A binder at this site on the bacterial ribosome hibernation promoting factor has to cover exposed aromatic and aliphatic side chains while accommodating the many charges around them. The surface is mostly helix and loop, with acidic residues close to lysines and arginine, so any gain in burial must be weighed against the cost of stripping water from charged groups.

Target sequence: MRVTFTARHFKASEQLRQYAENEVKKLKKFFDGIVDCDVILTKQRANCTVEITINVHNSVLPVKETSDDFFKSIDLAVEKMERQLKKYKEKLRGHPRKKLSESIPIVKEEKEKIEQI

Starting antibody Fv: VH: EVQLVESGAEVVKPGASVKMSCKASGYDFTEYFMHWIKQTPGQGLEWIGAIFPENDGTSYTQKFKVKATLTSDKSSSTAYMQLSSLTSEDSAVYFCARTGEDSVYIAQYWGQGTSVTVSS VL: DIVMTQSPASLTVSLGQRATISCRASKSVKLVRNNYLHWYQQRPGQPPKLLIYLAKFLNSGVPARFNGSGSGTDFTLNIHPVEEEDAATYYCQHSDSSSFTFGSGTKLEIK

The two are predicted to dock like this:
């Protein structure tokens, strides 16, 4: 699983970056078909927004959470993504009728690479 | 390099007011909370309140709502705290502290402290 | 209204040994997956310095001999091996959107 991390309008600490990457890598426990995971952190005044976008073959699963703390926002976003991955996995187990093509609208497939400072 | 430089020591009479300053440099002053913390010998550290310079929003601990007034000046990147109706219980060192990059709830950068002595 | 209780109030430790400092919160400081409990060091005549945040993350530039652990209401700061520059007062602190509360402090002396 490839993880891309982007911080907008602030310089993320190495600890924050490592925390985000480690927490999203745990999502493989809920679905091992994950191809890419894009994590975008945006700071706007006191608002700490985390967007996690997971690419699974032909589908995109996005989540977005905002709070006053990036660690809290990451935790909330990962919990939300865990629920979405469980739902996605249950649809795939249902029948061989390719329920994957019926379940999730394509939202966005663009990715950003993290440039290390 | 984030730096917070506080104003010098004050010796004042009971009943007076004092206004101290915290000059910030090395970052965008308007984007971070500035906290104020009181330290007394034997009583440790007490949070007074915080100000967000972008909009001058303030929050205070109940104990300090009447005692302290927080203001800021964006043009000089300086936060201020005024203490009113001083008593000997206000004799303390007062710190300004800026929040960290990752969370608004940690005090990552501290000024050197302003000593206030209230004596007759 | 959360109360942060530190123990001991003071301790004396030999160079190279382990110092253990406890902090207890009157209610859980865990939010989602992290504990909102931080540790500060204050040497005489200096401002406090952030050591550990969210119970276990070392602040930049803090030596690895400092270690934070615990969850919920019970937290520990360990210093091993203790060095002369560690003589200071240590404070735990809880923070969230409605609470900024410091513990009473623990003074560490080196013999």

All structures and outcomes here were computed, so each verdict reflects a prediction and not an assay. Numbering is sequential along each chain and follows no antibody scheme. Binder residues are marked HC (heavy chain) or LC (light chain), and unmarked residues belong to the target. The starting design served as the current lead until a mutant displaced it.

The first mutant combined LC L54Y in CDR-L2 with LC S97N in CDR-L3. The leucine had rested against Phe71, while the serine only grazed Asp68. The pair was predicted to impair binding severely, and no reliable complex emerged. Both swaps added bulk, but neither could be singled out as the cause.

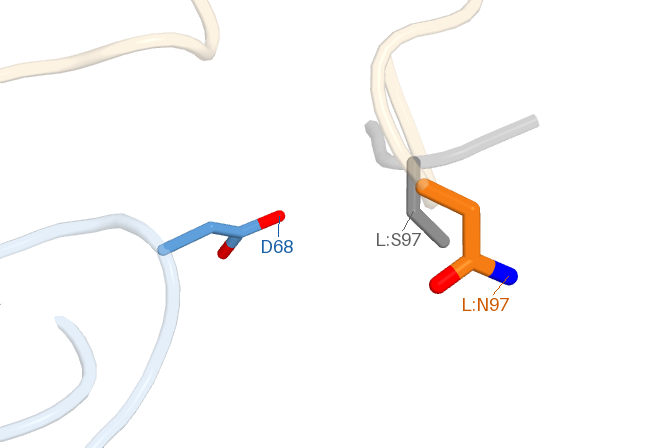
LC S97N is shown near Asp68, with the old side chain in gray, the new one in orange and target residues in blue. Throughout, dashed lines are the polar contacts of just the one model drawn; the discussion ignores those that don't recur across predictions.

HC F52H in CDR-H2 was paired with LC V32Y in CDR-L1. The phenylalanine had lain against Arg45, and the valine against the helical residues Asp75 and Leu76. Predicted binding was about unchanged. The tyrosine added packing on Lys72, and LC Tyr53 gained a hydrogen bond to Ser13, but the histidine scarcely reached Arg45 and LC Arg33 lost its salt bridge to Glu79. Gains and losses may have cancelled.

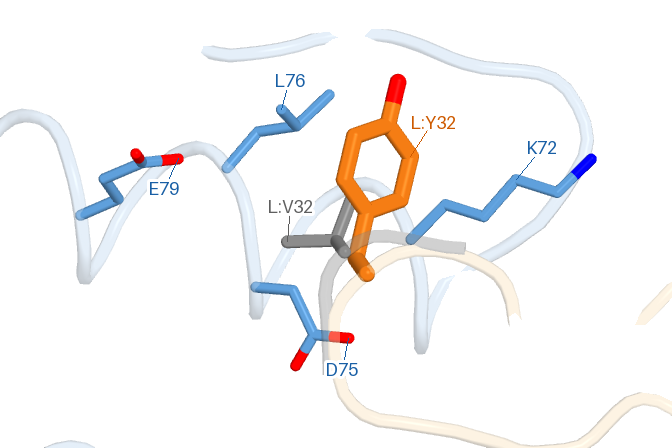
LC V32Y is shown with Lys72, Asp75, Leu76 and Glu79.

LC N34S and LC Y36A shortened two CDR-L1 side chains. The asparagine had hydrogen-bonded to Tyr19 and Asp75, and the tyrosine had packed on Asp69 while bonding to it and to the Lys72 backbone. This mutant came out far behind in the prediction, without a dependable pose. Trimming both neighbours may have left the loop too little surface against the target.

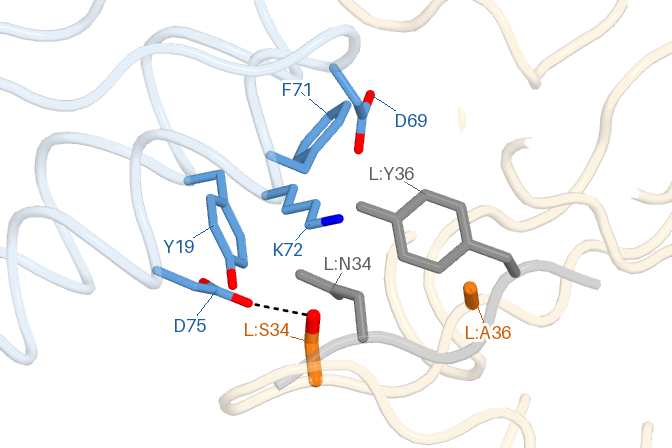
LC N34S and LC Y36A are shown with Tyr19, Asp69, Phe71, Lys72 and Asp75.

HC Y32F in CDR-H1 came with LC Y53D in the framework. The HC tyrosine had only brushed Lys43, whereas the LC tyrosine had packed on Phe71. Predicted binding fell sharply, and the model could not place the antibody with confidence. Putting a carboxylate against a phenyl ring was the likelier problem, although the pairing left that unproven.

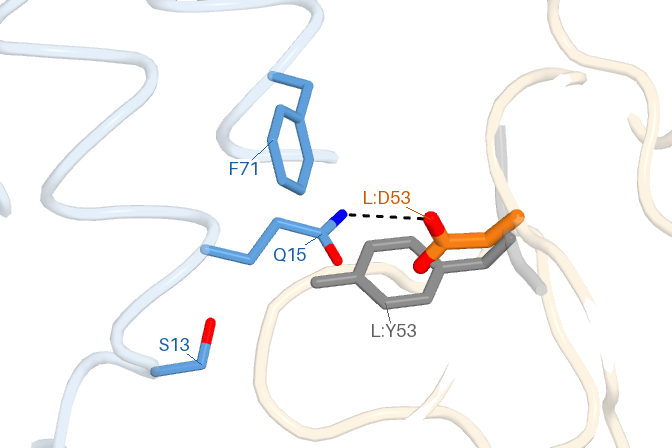
LC Y53D is shown with Ser13, Gln15 and Phe71.

LC Y36D, made alone, replaced the tyrosine that contacted Asp69 and Lys72. The mutant came out roughly level with the current lead in the prediction. The aspartate made no persistent contact, while HC Val104 gained a backbone-to-backbone hydrogen bond with Asp68. The tyrosine's contacts therefore seemed dispensable, or were offset by that adjustment.

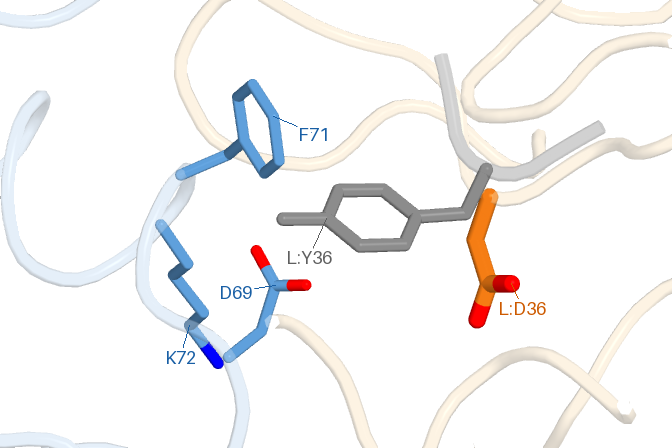
LC Y36D is shown with Asp69, Phe71 and Lys72.

HC E101Q in CDR-H3 was combined with LC N34K. The glutamate had lightly touched Phe10, Lys11, Lys43 and Phe70, and the asparagine had bonded to Tyr19 and Asp75. A large loss of binding was predicted, with no trustworthy structure to inspect. Removing an acid near two lysines could have been costly, as could confining a long cation beside Tyr19.

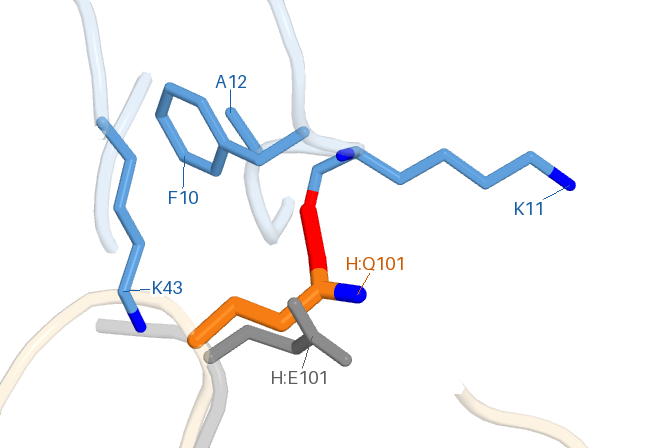
HC E101Q is shown with Phe10, Lys11, Ala12 and Lys43.

LC F57D in CDR-L2 accompanied LC S97G. The phenylalanine had covered Gln15, Tyr19 and Phe71, while the serine had barely met Asp68. These swaps were predicted to impair binding greatly and gave no settled pose. Exchanging a ring for an acid on the aromatic patch was a plausible cause, though glycine might also have loosened CDR-L3.

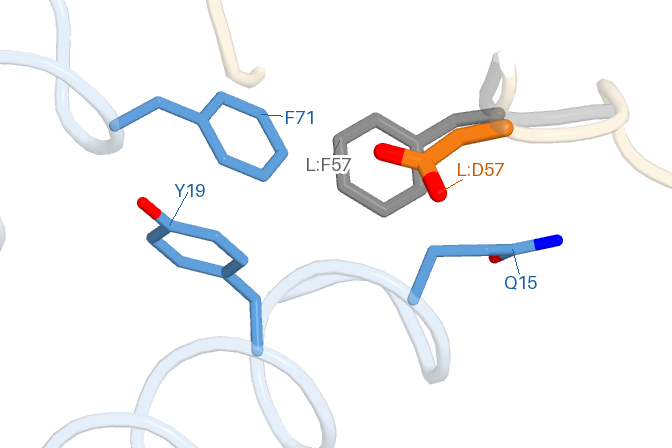
LC F57D is shown with Gln15, Tyr19 and Phe71.

LC Y36R put a positive charge in place of the tyrosine beside Asp69 and Lys72. It came out behind in the prediction, even though the arginine formed a salt bridge with Asp69 and packed on Lys72. Since aspartate had been tolerated here, repulsion from Lys72 or the cost of burying a bulky cation may have outweighed the new ion pair.

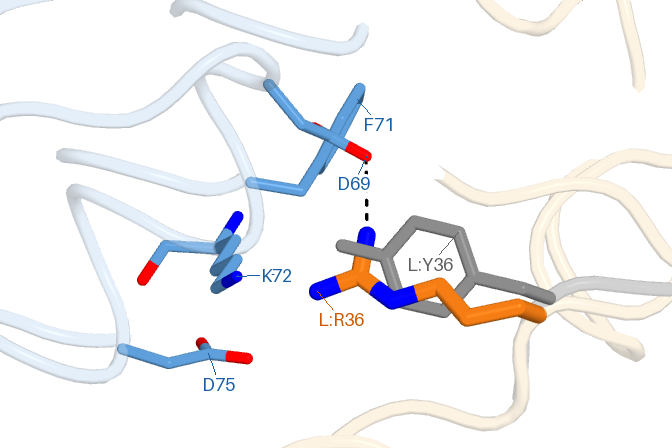
LC Y36R is shown with Asp69, Phe71, Lys72 and Asp75.

The same LC Y36R swap was then joined by HC Y105D, which removed a CDR-H3 tyrosine that had packed on Asp68 and hydrogen-bonded to it. The prediction put this mutant far behind, with no credible complex. Because the arginine alone had done less harm, the HC swap probably added to the damage, perhaps by setting one acid against another.

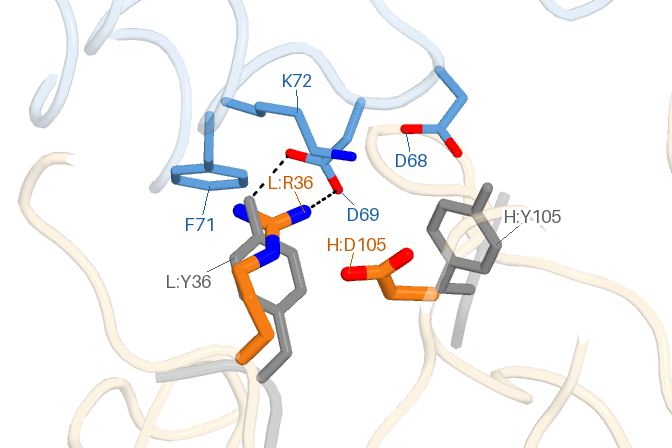
LC Y36R and HC Y105D are shown with Asp68, Asp69, Phe71 and Lys72.

LC V32H changed only the valine lying on Asp75 and Leu76. It made little difference to predicted binding. Histidine kept both contacts and added a hydrogen bond to Glu79, which may have been worth little more than the bonds to water it replaced.

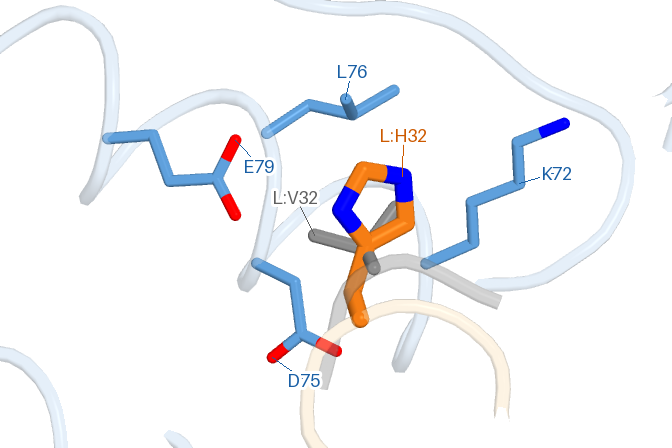
LC V32H is shown with Lys72, Asp75, Leu76 and Glu79.

HC E54Q neutralized a CDR-H2 glutamate that had only skimmed Arg45. The mutant and the current lead finished about even in the prediction. Glutamine packed on Arg45 and hydrogen-bonded to it, so closer contact possibly made up for the lost charge attraction.

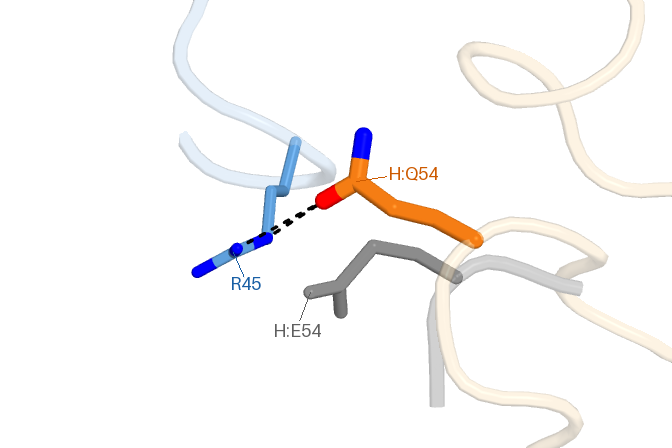
HC E54Q is shown with Arg45.

HC D102Y in CDR-H3 was tried with LC L54Y. The aspartate had hydrogen-bonded to Ser13, packed on Leu16 and Phe71, and paired its backbone with that of Phe70, while the leucine had also touched Phe71. Together the swaps were predicted to impair binding. HC Tyr102 kept the backbone pairing, extended its packing to Phe10, Ser13 and Phe70, and bonded to the Ser13 backbone instead. LC Tyr54 stayed on Phe71 and bonded to Asp69, but LC Arg33 lost its bridge to Glu79. Two larger rings may have shifted the fit, since the added contacts did not explain the decline.

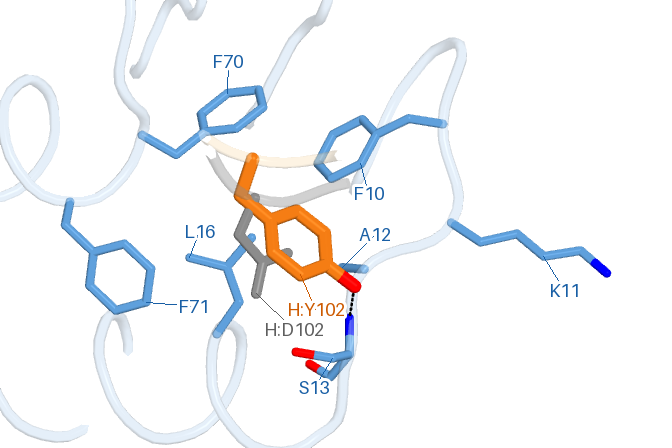
HC D102Y is shown with Phe10, Lys11, Ala12, Ser13, Leu16, Phe70 and Phe71.

HC E31D in CDR-H1 was paired with LC N34L. The glutamate had made no lasting contact, and the asparagine had bonded to Tyr19 and Asp75. This mutant was predicted to improve binding and became the current lead. The aspartate just reached Arg45, while the leucine traded hydrogen bonds for packing on Tyr19 and Phe71. Neither swap was isolated, but a nonpolar side chain between those rings was a reasonable explanation, consistent with the poor showing of the mutants carrying serine or lysine there.

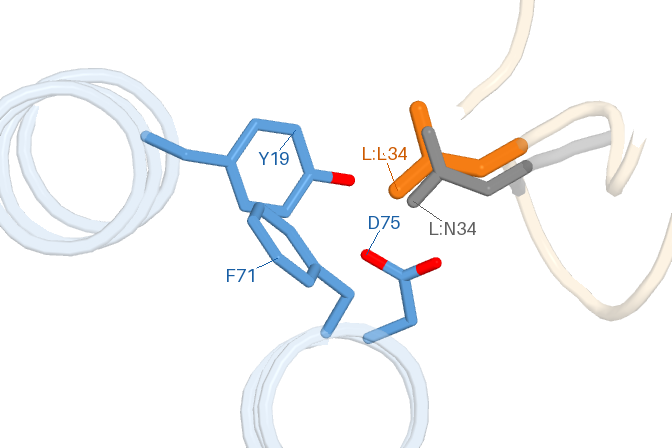
LC N34L is shown with Tyr19, Phe71 and Asp75.

On that background, HC F52W was combined with LC L31P in CDR-L1. The phenylalanine had packed on Arg45 and Ala46, and the leucine on Lys72. The mutant fell far behind in the prediction and yielded no convincing pose. Tryptophan may have crowded the target loop, or proline may have distorted CDR-L1.

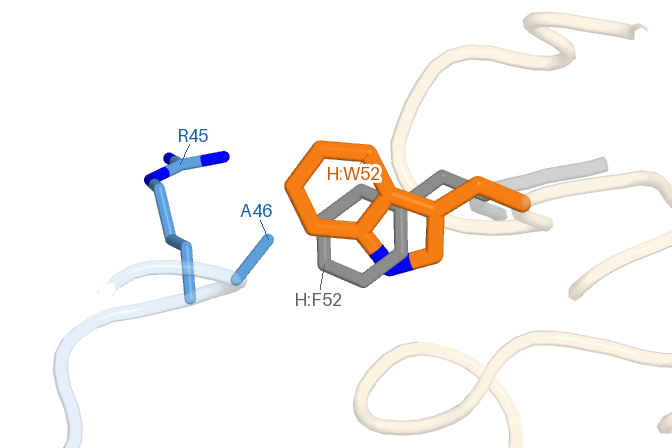
HC F52W is shown with Arg45 and Ala46.

LC V32L lengthened the valine that, in the current lead, touched Asp75, Leu76 and Glu79. It came out ahead in the prediction and was carried forward. Leucine packed on Asp75 and Leu76, and LC Arg33 gained contact with Val78, although HC Ser103 and LC Tyr36 stopped packing on Asp69. A slightly larger aliphatic group may have seated the loop better than valine or the rings did, but tyrosine and histidine had been tested on the earlier background.

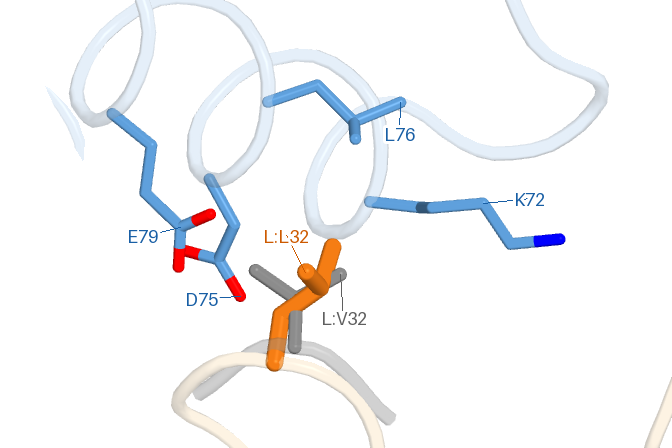
LC V32L is shown with Lys72, Asp75, Leu76 and Glu79.

HC F52Y and HC V104S each introduced a hydroxyl. The phenylalanine had lain on Arg45 and Ala46, and the CDR-H3 valine on Asp68. The pair was predicted to improve binding and took over as the current lead. The tyrosine packed on Ala46 and bonded to its backbone, while the serine stayed against Asp68 and bonded to its backbone through both main chain and side chain. HC Asp31 now packed on Arg45, and the two lost contacts with Asp69 returned. Satisfying exposed backbone groups probably helped, though the credit could not be divided between the swaps.

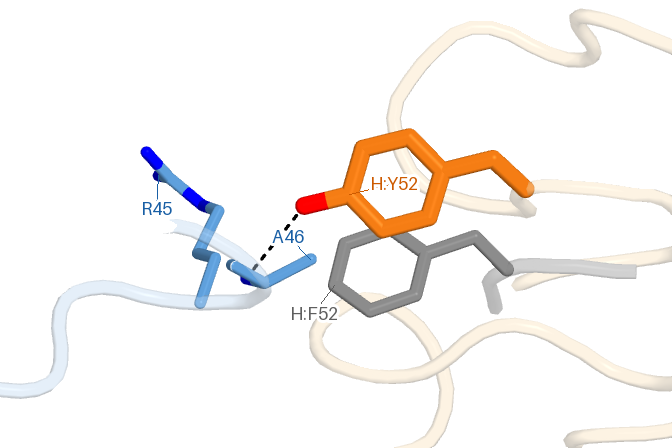
HC F52Y is shown with Arg45 and Ala46.

That mutant was the best overall, carrying HC E31D, F52Y and V104S together with LC V32L and N34L. It came out far ahead of the starting design in the prediction, and its interface was modelled with confidence.

Final sequence: VH: EVQLVESGAEVVKPGASVKMSCKASGYDFTDYFMHWIKQTPGQGLEWIGAIYPENDGTSYTQKFKVKATLTSDKSSSTAYMQLSSLTSEDSAVYFCARTGEDSSYIAQYWGQGTSVTVSS VL: DIVMTQSPASLTVSLGQRATISCRASKSVKLLRLNYLHWYQQRPGQPPKLLIYLAKFLNSGVPARFNGSGSGTDFTLNIHPVEEEDAATYYCQHSDSSSFTFGSGTKLEIK

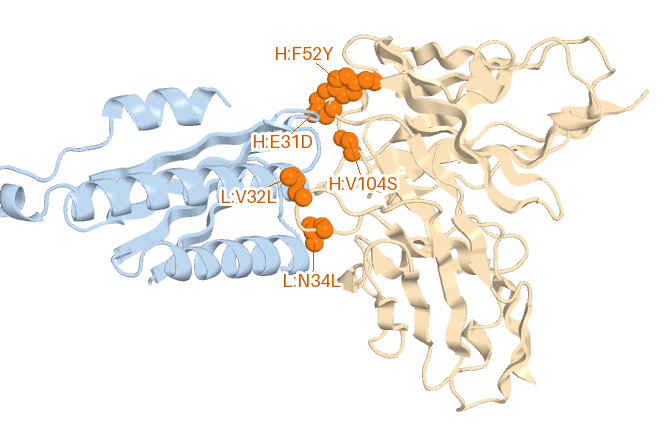
The whole final complex is shown with the target in pale blue, the binder in pale orange and the side chains that differ from the start as orange spheres.

Overall, the predictions favored nonpolar cover for Tyr19 and Phe71, supplied by leucines at LC 34 and 54 and aromatic rings at LC 53 and 57. On the adjoining helix surface they favored leucine at LC 32 over Asp75 and Leu76, with LC Arg33 retained opposite Glu23, Glu79 and Glu82. The target loops suited polar partners: HC Asp102 at Ser13 and the Phe70 backbone, serines at HC 103 and 104 beside Asp69 and Asp68, and HC Tyr52 at the Ala46 backbone. HC Tyr105 also covered Asp68 and Asp69, while acids at HC 31 and 54 met Arg45 and HC Glu101 met Lys43.

The predictions argued against arginine at LC 36, despite its salt bridge. With less certainty, because the evidence came from paired swaps, they disfavored acids at LC 53, LC 57 or HC 105, serine or lysine at LC 34, and extra aromatic bulk at LC 54 or HC 102. What they favored was a close nonpolar fit on the helices and hydrogen bonds to the loop backbones, as extra contacts alone often brought no predicted gain.